Editing a minibinder against an SMP-30/Gluconolactonase/LRE-like protein

A loop phenylalanine, flanked by an aspartate and a valine, marked the site studied on this target, an SMP-30/Gluconolactonase/LRE-like region domain-containing protein from Pseudomonadota. All structures and effects on binding were predicted by computer, and none was measured.

Target sequence: MGEEHPRLLADGFLFLEAPKWHDGRLWLSDVFDHKVHALDASGKRSEYLEIPNRPSGLGFMSDGSLVIVSAMDRKLLRFDGSAISEYADLSAHTKWWLNDFAIDASDRIYIGDFGYDFVANDPPCSTTLHRVDSDGSISVAASDVDFPNGSVVIDGGRTLVVAETWKARISAFDIDTQGNLSNRRIFADLDGRQPDGLCADADGGVWAGIYNTGEFVRVLDGGRITNTFKFDGSAISCTLGAKSGRRLFMTAFLGSEADMAAGLRKSAVFYADL

Starting 66-residue binder: DDEAMERLYEVFQYFGYRLYGSLLYKLEEREDDDDDDDEAEELEEALEIFAELAEIVREWRRRRRR

Folding the sequences together gives this model.
């Protein structure tokens, strides 16, 4: 039981991201298939949502509704269990595709963008974490972040950690009672490991999918790695869930960027009991 | 075809700068070496092919934005 290597839950996907466990189901973005899936605990697909402008980040609000990043048109969508509607429109606040996000207990959203557009010849720059409040207001939470990706609120709501993928680091911010970020610092320098999706455990650990090494690592504040699961390919994102709350779900792409471009369905979700 | 081009567009949008930068870094390491070998030539050709592919995707995307 928790001593076993990762086990396959489901496969046949194009590129799985942003897993989230909610109310007995695992929700996943298949970015390149433009779908969000819900799987039961055995890996059976119970439903899917079509997200034509590229789903990425997923997160559940306090009322149980699902927030979905629509990356290319720069919107947040909301699924209430029956219908999808627009939750927020960030198109006036950034020209870059939206990335992953964190949501806190007050339903505040901290969301990043790419900070570049390769096809438009718009090279990487330091960019913005945007804040979206439940009243629909949108503001700048932080500047000078580099490809902000997976993020999670930890420390009882007092700390935001953010993966800066192409800088191979995880940054942290203090969150005050009004949701304002301050005291930006390095949570972990990952020594060339490119972190994608994050999740947190109850013991101060942050799990990260490492895009370029195929590792899922558990990292403590200061950068010490305590646990590793290794895949042959890219490690994308992860979440804790199942009834115990101690099952780590891990999404991976078991191939190369050339395989992605060729449309090969080499993405899968695995699990390990911690 | 359009499905294949859409896939390549997505890969470039997510990973294009990482891929280009990785090739450029490898080439710069080889240029500092006194031994100017066939690997440097292959890396230069790979960079040229990458740039051509990116431009093909850019032209395809411009036409689709209508």
């Amino acid at each position: 039981m928790g001593e076993e290597h990762p086990r396959l839950l489901a496969d046949g996907f194009l590129f799985l991201e942003a897993p989230k466990w909610h109310d007995g189901r695992l929700w996943l973005s298949d970015v390149f298939d433009h779908k969000v899936h819900a799987l039961d605990a055995s890996g059976k697909r119970s439903e899917y949502l079509e997200i034509p402008n590229r789903p990425s980040g997923l997160g559940f609000m306090s009322d149980g509704s699902l927030v979905i990043v629509s990356a290319m048109d720069r919107k947040l969508l909301r699924f209430d269990g029956s219908a999808i509607s627009e939750y927020a429109d960030l198109s006036a606040h950034t020209k870059w595709w939206l990335n992953d996000f964190a949501i806190d207990a007050s339903d505040r959203i901290y969301i990043g963008d790419f900070g570049y557009d390769f096809v438009a010849n718009d090279p990487p720059c330091s960019t913005t974490l945007h804040r979206v409040d439940s009243d629909g207001s949108i503001s700048v939470a932080a500047s000078d972040v580099d490809f902000p990706n997976g993020s999670v609120v930890i420390d009882g709501g007092r700390t935001l950690v953010v993966a800066e993928t192409w800088k191979a680091r995880i940054s942290a911010f203090d969150i005050d009672t009004q949701g304002n970020l301050s005291n930006r610092r390095i949570f972990a320098d990952l020594d060339g490991r490119q972190p994608d999706g994050l999740c947190a455990d109850a013991d101060g650990g942050v799990w990260a999918g490492i895009y370029n090494t195929g590792e899922f690592v558990r990292v403590l504040d200061g950068g010490r790695i305590t646990n590793t699961f290794k895949f042959d390919g890219s490690a994308i994102s992860c979440t804790l869930g199942a009834k115990s709350g101690r099952r780590l779900f891990m999404t991976a792409f078991l191939g190369s960027e050339a395989d992605m471009a060729a449309g090969l369905r080499k993405s899968a979700v695995f699990y390990a009991d911690l | 075809d359009d499905e294949a081009m859409e896939r390549l567009y997505e890969v470039f949008q997510y990973f294009g700068y990482r891929l280009y930068g990785s090739l450029l870094y490898k080439l710069e390491e080889r240029e500092d070496d006194d031994d100017d070998d066939d690997e440097a030539e292959e890396l230069e050709e790979a960079l040229e092919i990458f740039a051509e592919l990116a431009e093909i995707v850019r032209e395809w995307r411009r036409r689709r934005r209508r």

Mutant 1 applied Val11→Ile/Gln13→Lys/Arg18→Tyr to the binder's first helix. Val11 had touched target Met260 and Ala261, Gln13 had hydrogen-bonded to the target's 116–119 loop, and Arg18 had paired with target Glu257. The calculation strongly disfavored it and gave no reliable placement, perhaps because those polar links were disrupted.

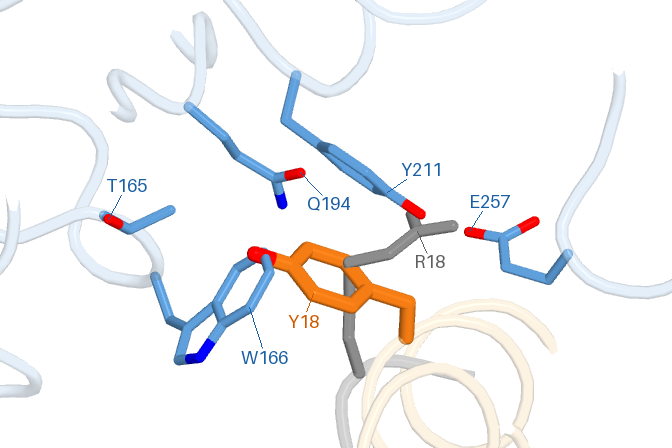
Arg18→Tyr is overlaid on the starting pose, old side chain gray and new orange, with target Trp166, Tyr211 and Glu257 in blue. In every panel, a dashed line is a polar contact in that particular model; some don't hold up in repeat predictions, and the text doesn't count them.

Mutant 2 carried Tyr14→Gln/Leu19→Met/Gly21→Asn. Tyr14 had lain among target Val31, Phe32, Trp97 and Phe114, Leu19 had met target Glu257, and Gly21 had no lasting partner. It ranked better and became the running best. Gln14 hydrogen-bonded to target Arg54, suggesting that this largely aromatic pocket also suited a polar group.

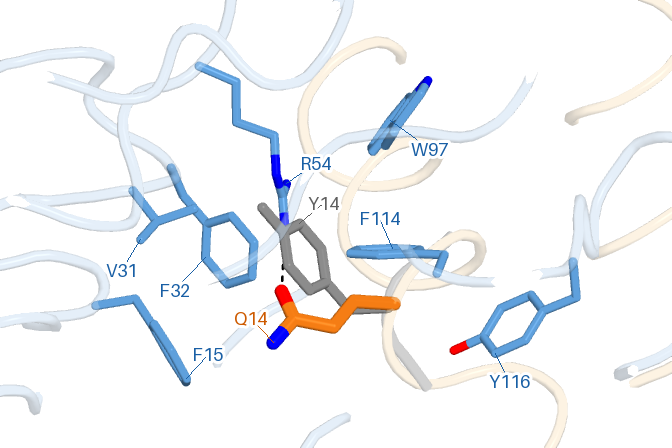
Tyr14→Gln is shown with target Phe32, Arg54 and Phe114.

Mutant 3 combined Arg7→Gln/Gln14→Leu/Arg58→Tyr. Besides Gln14's link, Arg7 had bonded to the target backbone at Met260 and Ala261, and second-helix Arg58 to target Phe118, Val119 and Asn121. The predicted effect was negative. Leu14 and Tyr58 packed against the target without the former side-chain hydrogen bonds, probably a poor exchange.

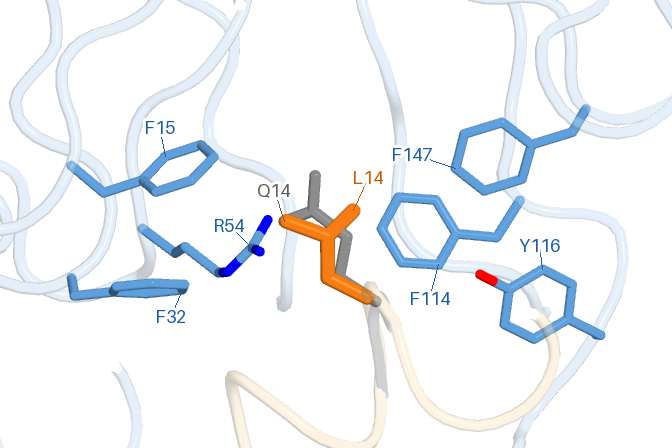
Gln14→Leu is shown with target Arg54, Phe114 and Phe147.

In mutant 4, Glu6→Phe/Val11→Tyr/Val57→Leu replaced a valine resting on target Phe32 and Met260 and two residues grazing target Met72 and Val119. The ranking was essentially unchanged, and the edits were dropped. Phe6 packed against target His34 and Met72, but binder Arg7 lost its hydrogen bonds, possibly cancelling any gain.

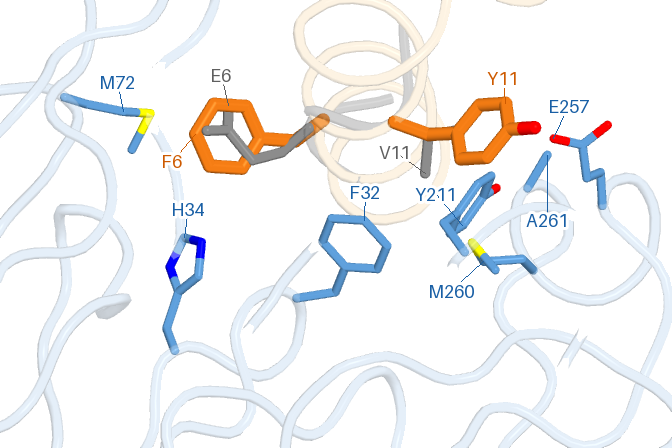
Glu6→Phe/Val11→Tyr appears with target His34, Met72 and Met260.

Mutant 5 introduced Leu8→Glu/Arg18→His/Arg61→Leu. Leu8 had brushed target Ala261, Arg18 had lain against target Trp166 and Tyr211 while reaching Glu257, and Arg61 had touched target Val119. It ranked far worse. His18 kept the aromatic contacts and bonded to target Gln194, but the salt bridges from binder positions 10 and 18 disappeared, a plausible cost.

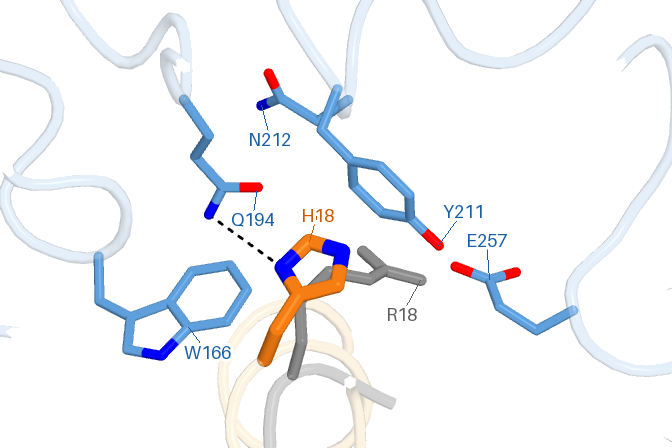
Arg18→His appears with target Trp166, Gln194 and Glu257.

Mutant 6 carried Glu10→Asp/Phe12→His/Arg58→Tyr. Glu10 had bonded to target His34 and Arg54, while Phe12 and Arg58 had met target Phe118. The set was expected to hurt greatly, and no dependable complex emerged. The shorter aspartate may have fallen short of its partners, although either other edit could have contributed.

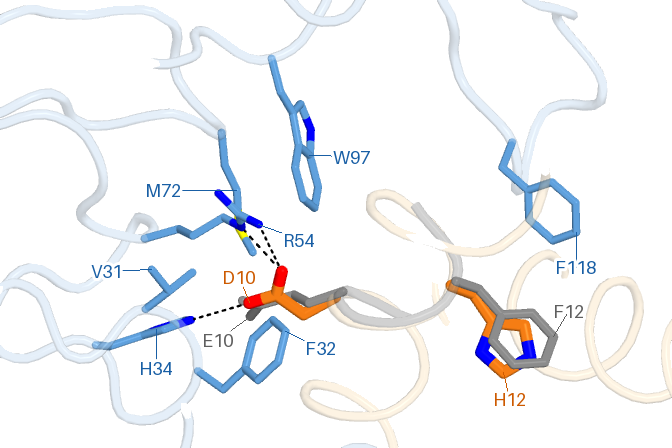
Glu10→Asp/Phe12→His is drawn with target His34, Arg54 and Phe118.

Mutant 7 made the edits Gln13→Met/Tyr20→His/Ser22→Asp. Only Gln13 had steadily engaged the target, at Trp97 and the 116–119 loop. The calculation favored this mutant, making it the running best. Met13 gave up the hydrogen bonds and lay against target Trp97, Asp117 and Val119. A flexible nonpolar chain may have suited that partly hydrophobic surface, being cheaper than an amide to remove from water.

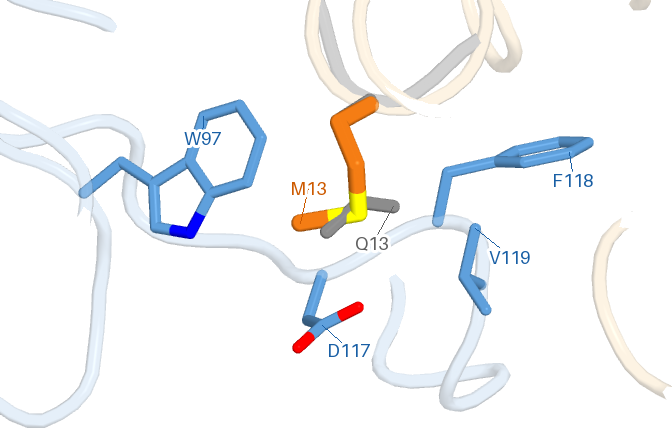
Gln13→Met is drawn with target Trp97, Asp117 and Val119.

Mutant 8 combined Phe15→Val/Tyr17→Pro/Asp35→Ala. Binder Phe15 had contacted target Phe15, Trp166, Tyr211, Glu257 and Met260, Tyr17 had covered target Tyr116, Phe118 and residues 122–124, and loop residue Asp35 had no steady contact. The predicted effect was strongly negative. Val15 retained only target Tyr211 and Glu257, and Pro17 reached target Trp166 but left residues 122–124, so reduced packing was a possible cause.

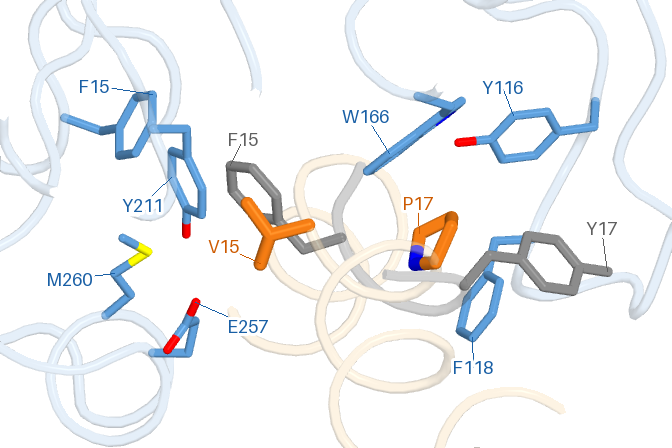
Phe15→Val/Tyr17→Pro is shown with target Tyr116, Trp166 and Tyr211.

Mutant 9, Tyr9→Val/Phe15→Val/Tyr17→Pro, replaced the same two rings along with Tyr9, which had rested on target Trp97 and Val119. It too ranked far worse. Val9 scarcely reached those partners, and removing three aromatic side chains probably left too little surface buried.

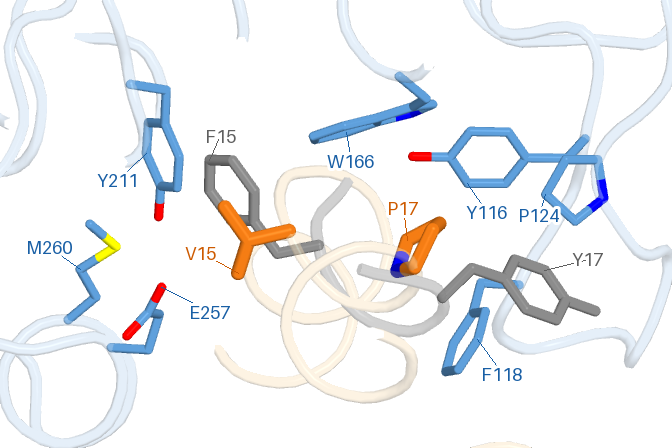
Phe15→Val/Tyr17→Pro appears with target Phe118, Pro124 and Tyr211.

Mutant 10 introduced Arg18→Ser/Ala54→Thr/Arg58→Phe. Arg18 had paired with target Glu257, while Ala54 and Arg58 had met the target's Phe118 loop. It was heavily disfavored and could not be placed with confidence, plausibly because neither serine nor phenylalanine could reproduce arginine's long polar reach.

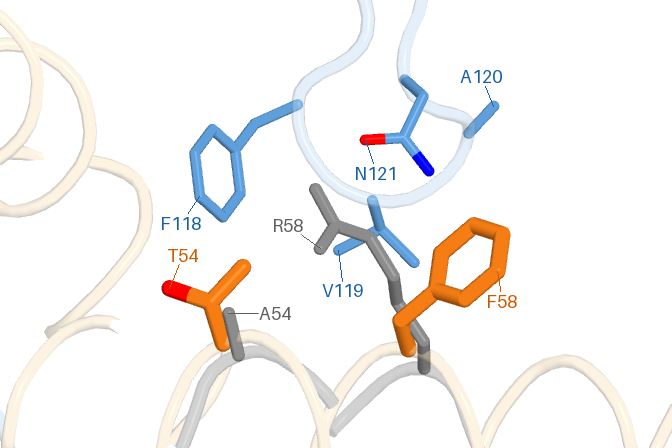
Ala54→Thr/Arg58→Phe is overlaid on the earlier pose beside target Phe118, Val119 and Asn121.

In mutant 11, Gln14→Glu/Tyr17→Pro/Arg18→Thr altered residues bonded to target Arg54, Asp122 and Glu257, respectively. These edits were expected to hurt. Glu14 formed a salt bridge with target Arg54 but sat near the like-charged target Asp196, and Thr18 touched only target Trp166. Repulsion and lost contacts may have outweighed the new pairing.

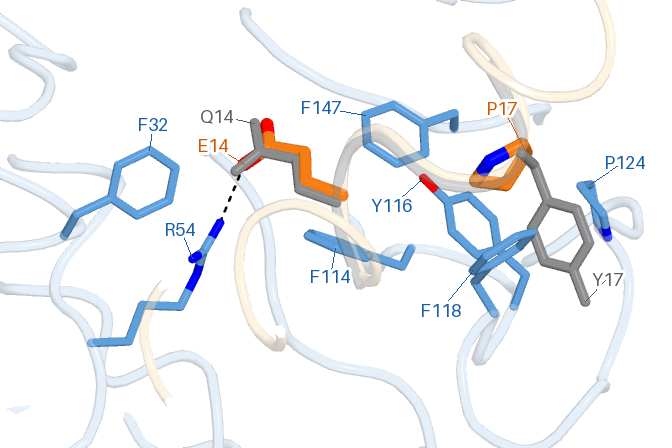
Gln14→Glu/Tyr17→Pro is drawn with target Arg54, Tyr116 and Phe118.

Mutant 12 carried Arg7→Met/Tyr17→Leu/Val57→Met. Arg7 and Tyr17 had both hydrogen-bonded to the target backbone, and Val57 had grazed target Val119. It ranked worse. Both methionines found packing partners, but Leu17 kept only target Tyr116 and Pro124, and the nonpolar replacements apparently did not repay the lost bonds.

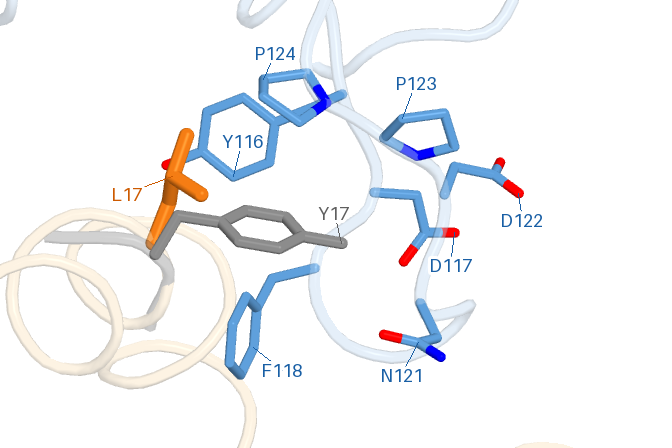
Tyr17→Leu is shown with target Tyr116, Asp122 and Pro124.

Mutant 13, Arg18→Thr/Arg58→Glu/Arg61→Trp, removed one arginine paired with target Glu257 and two lying against target Val119. The predicted effect was large and negative, with no trustworthy binding arrangement. Losing so much positive charge may have been costly near the site's acidic residues.

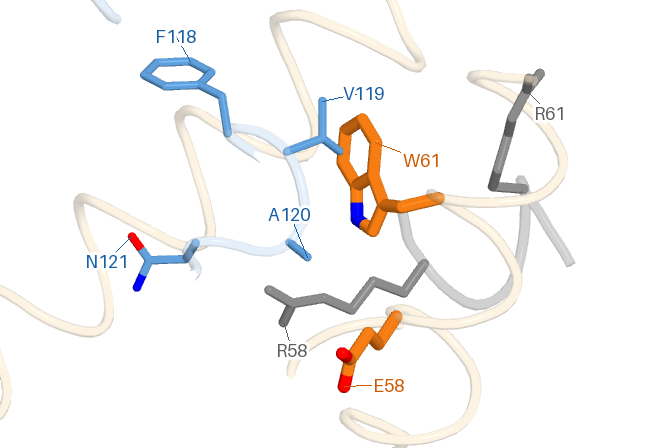
Arg58→Glu/Arg61→Trp appears with target Phe118, Val119 and Asn121.

Mutant 14 combined Gln14→Glu/Tyr17→Pro/Met19→Tyr, at positions that had contacted target Arg54, Asp122 and Glu257, respectively. The calculation strongly disfavored it. Glu14 again paired with target Arg54, but Pro17 covered less of the loop and Tyr19 found no stable partner, which may together explain the decline.

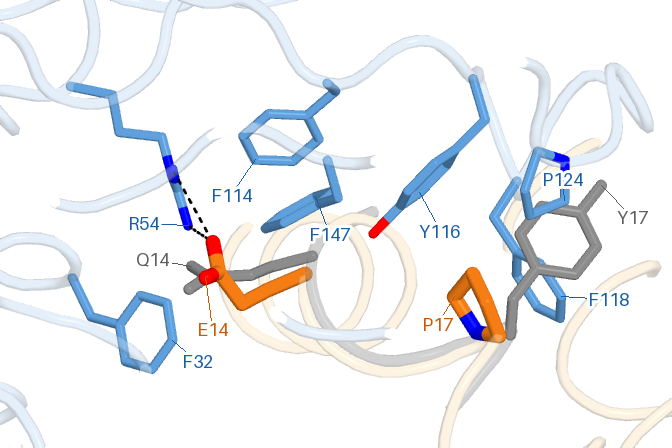
Gln14→Glu/Tyr17→Pro is shown with target Arg54, Tyr116 and Pro124.

Mutant 15 introduced Tyr9→Met/Phe12→Glu/Met19→Lys. Tyr9 had leaned on target Trp97 and Val119, Phe12 on target Phe118, and Met19 on target Glu257. It ranked far worse, and its position on the target was uncertain. A carboxylate facing the ring of target Phe118 was one likely liability.

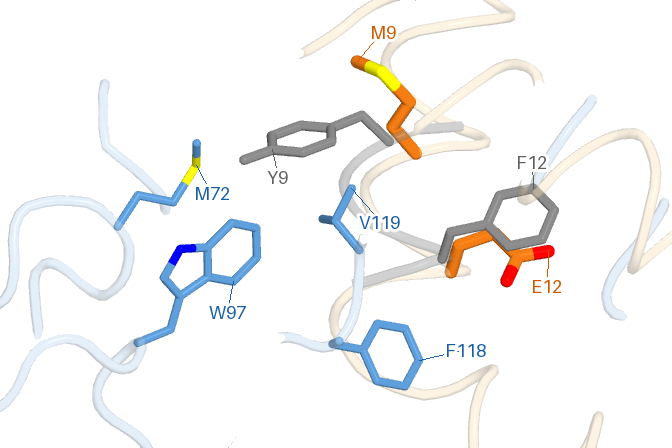
Tyr9→Met/Phe12→Glu is drawn with target Trp97, Phe118 and Val119.

In mutant 16, Tyr9→Val/Arg18→Val/Arg58→Leu changed partners of target Trp97, Glu257 and Asn121, respectively. The combination was expected to hurt severely and yielded no reliable complex. Presumably these aliphatic chains could replace neither the ring's broad contact nor the arginines' polar bonds.

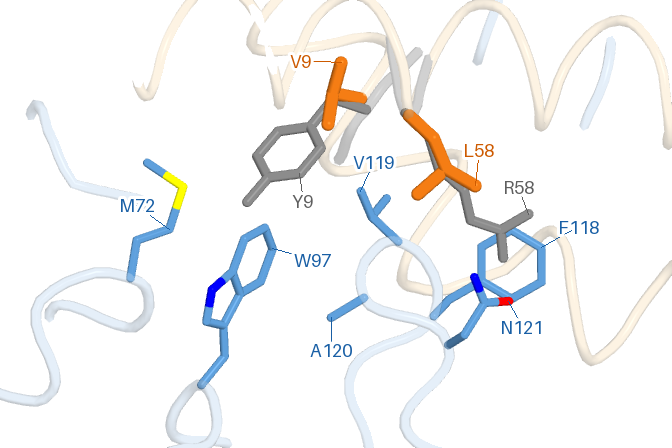
Tyr9→Val/Arg58→Leu is overlaid on the earlier pose beside target Trp97, Val119 and Asn121.

Mutant 17 carried Phe12→Leu/Phe15→Val/Tyr17→Pro. Phe12 and Tyr17 had shared target Phe118, and binder Phe15 had lain against target Trp166, Tyr211 and their neighbors. It ranked better and became the running best. Leu12 touched target Phe118 and Val119, Val15 only target Glu257, and Pro17 target Tyr116, Phe118 and Trp166. Mutants 8 and 9 had fared badly with the same valine and proline, so Leu12 may have let the altered helix settle differently, although it was never tested alone.

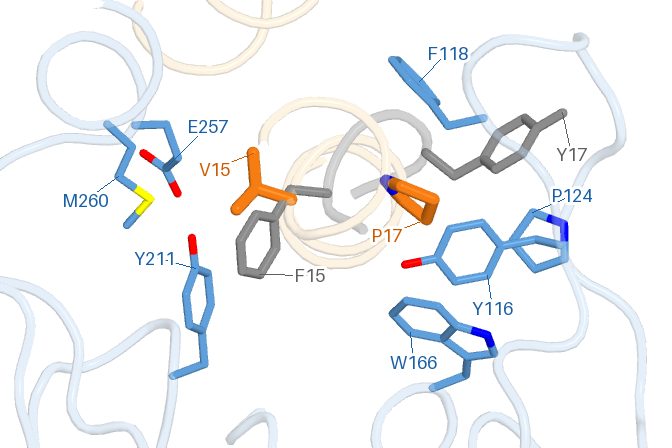
Phe15→Val/Tyr17→Pro is drawn with target Phe118, Trp166 and Glu257.

Mutant 17, which also retained the edits of mutants 2 and 7, was the overall best. It ranked far better than the start and had a confidently predicted interface. Binder Arg18 now paired with target Asp196, while binder Asn21, Asp22 and Tyr25 hydrogen-bonded to target Gln194, Asn212 and Asp191, respectively.

Final sequence: DDEAMERLYEVLMQVGPRMHNDLLYKLEEREDDDDDDDEAEELEEALEIFAELAEIVREWRRRRRR

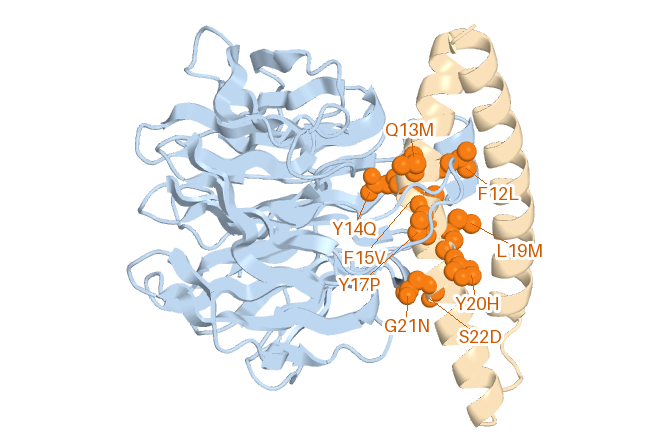
The final complex is shown with the target pale blue, the binder pale orange and side chains differing from the start as orange spheres.

Overall, the predictions favored hydrophobic cover for target Trp97, Phe118 and Val119, supplied by binder Tyr9, Leu12 and Met13. Facing target Arg54, they favored glutamate at binder position 10 and a neutral amide at 14. They also favored keeping binder Arg18, which lay against aromatic rings and reached an acid, and Arg58, which bonded to the target's loop backbone. Every mutant replacing Tyr9 or either of these arginines ranked worse, though always with other edits present. Other changes to avoid, on similarly grouped evidence, were aspartate at 10, histidine or glutamate at 12, and leucine or glutamate at 14. Valine at 15 and proline at 17, a residue that usually bends a helix, were favored over the original rings only alongside Leu12.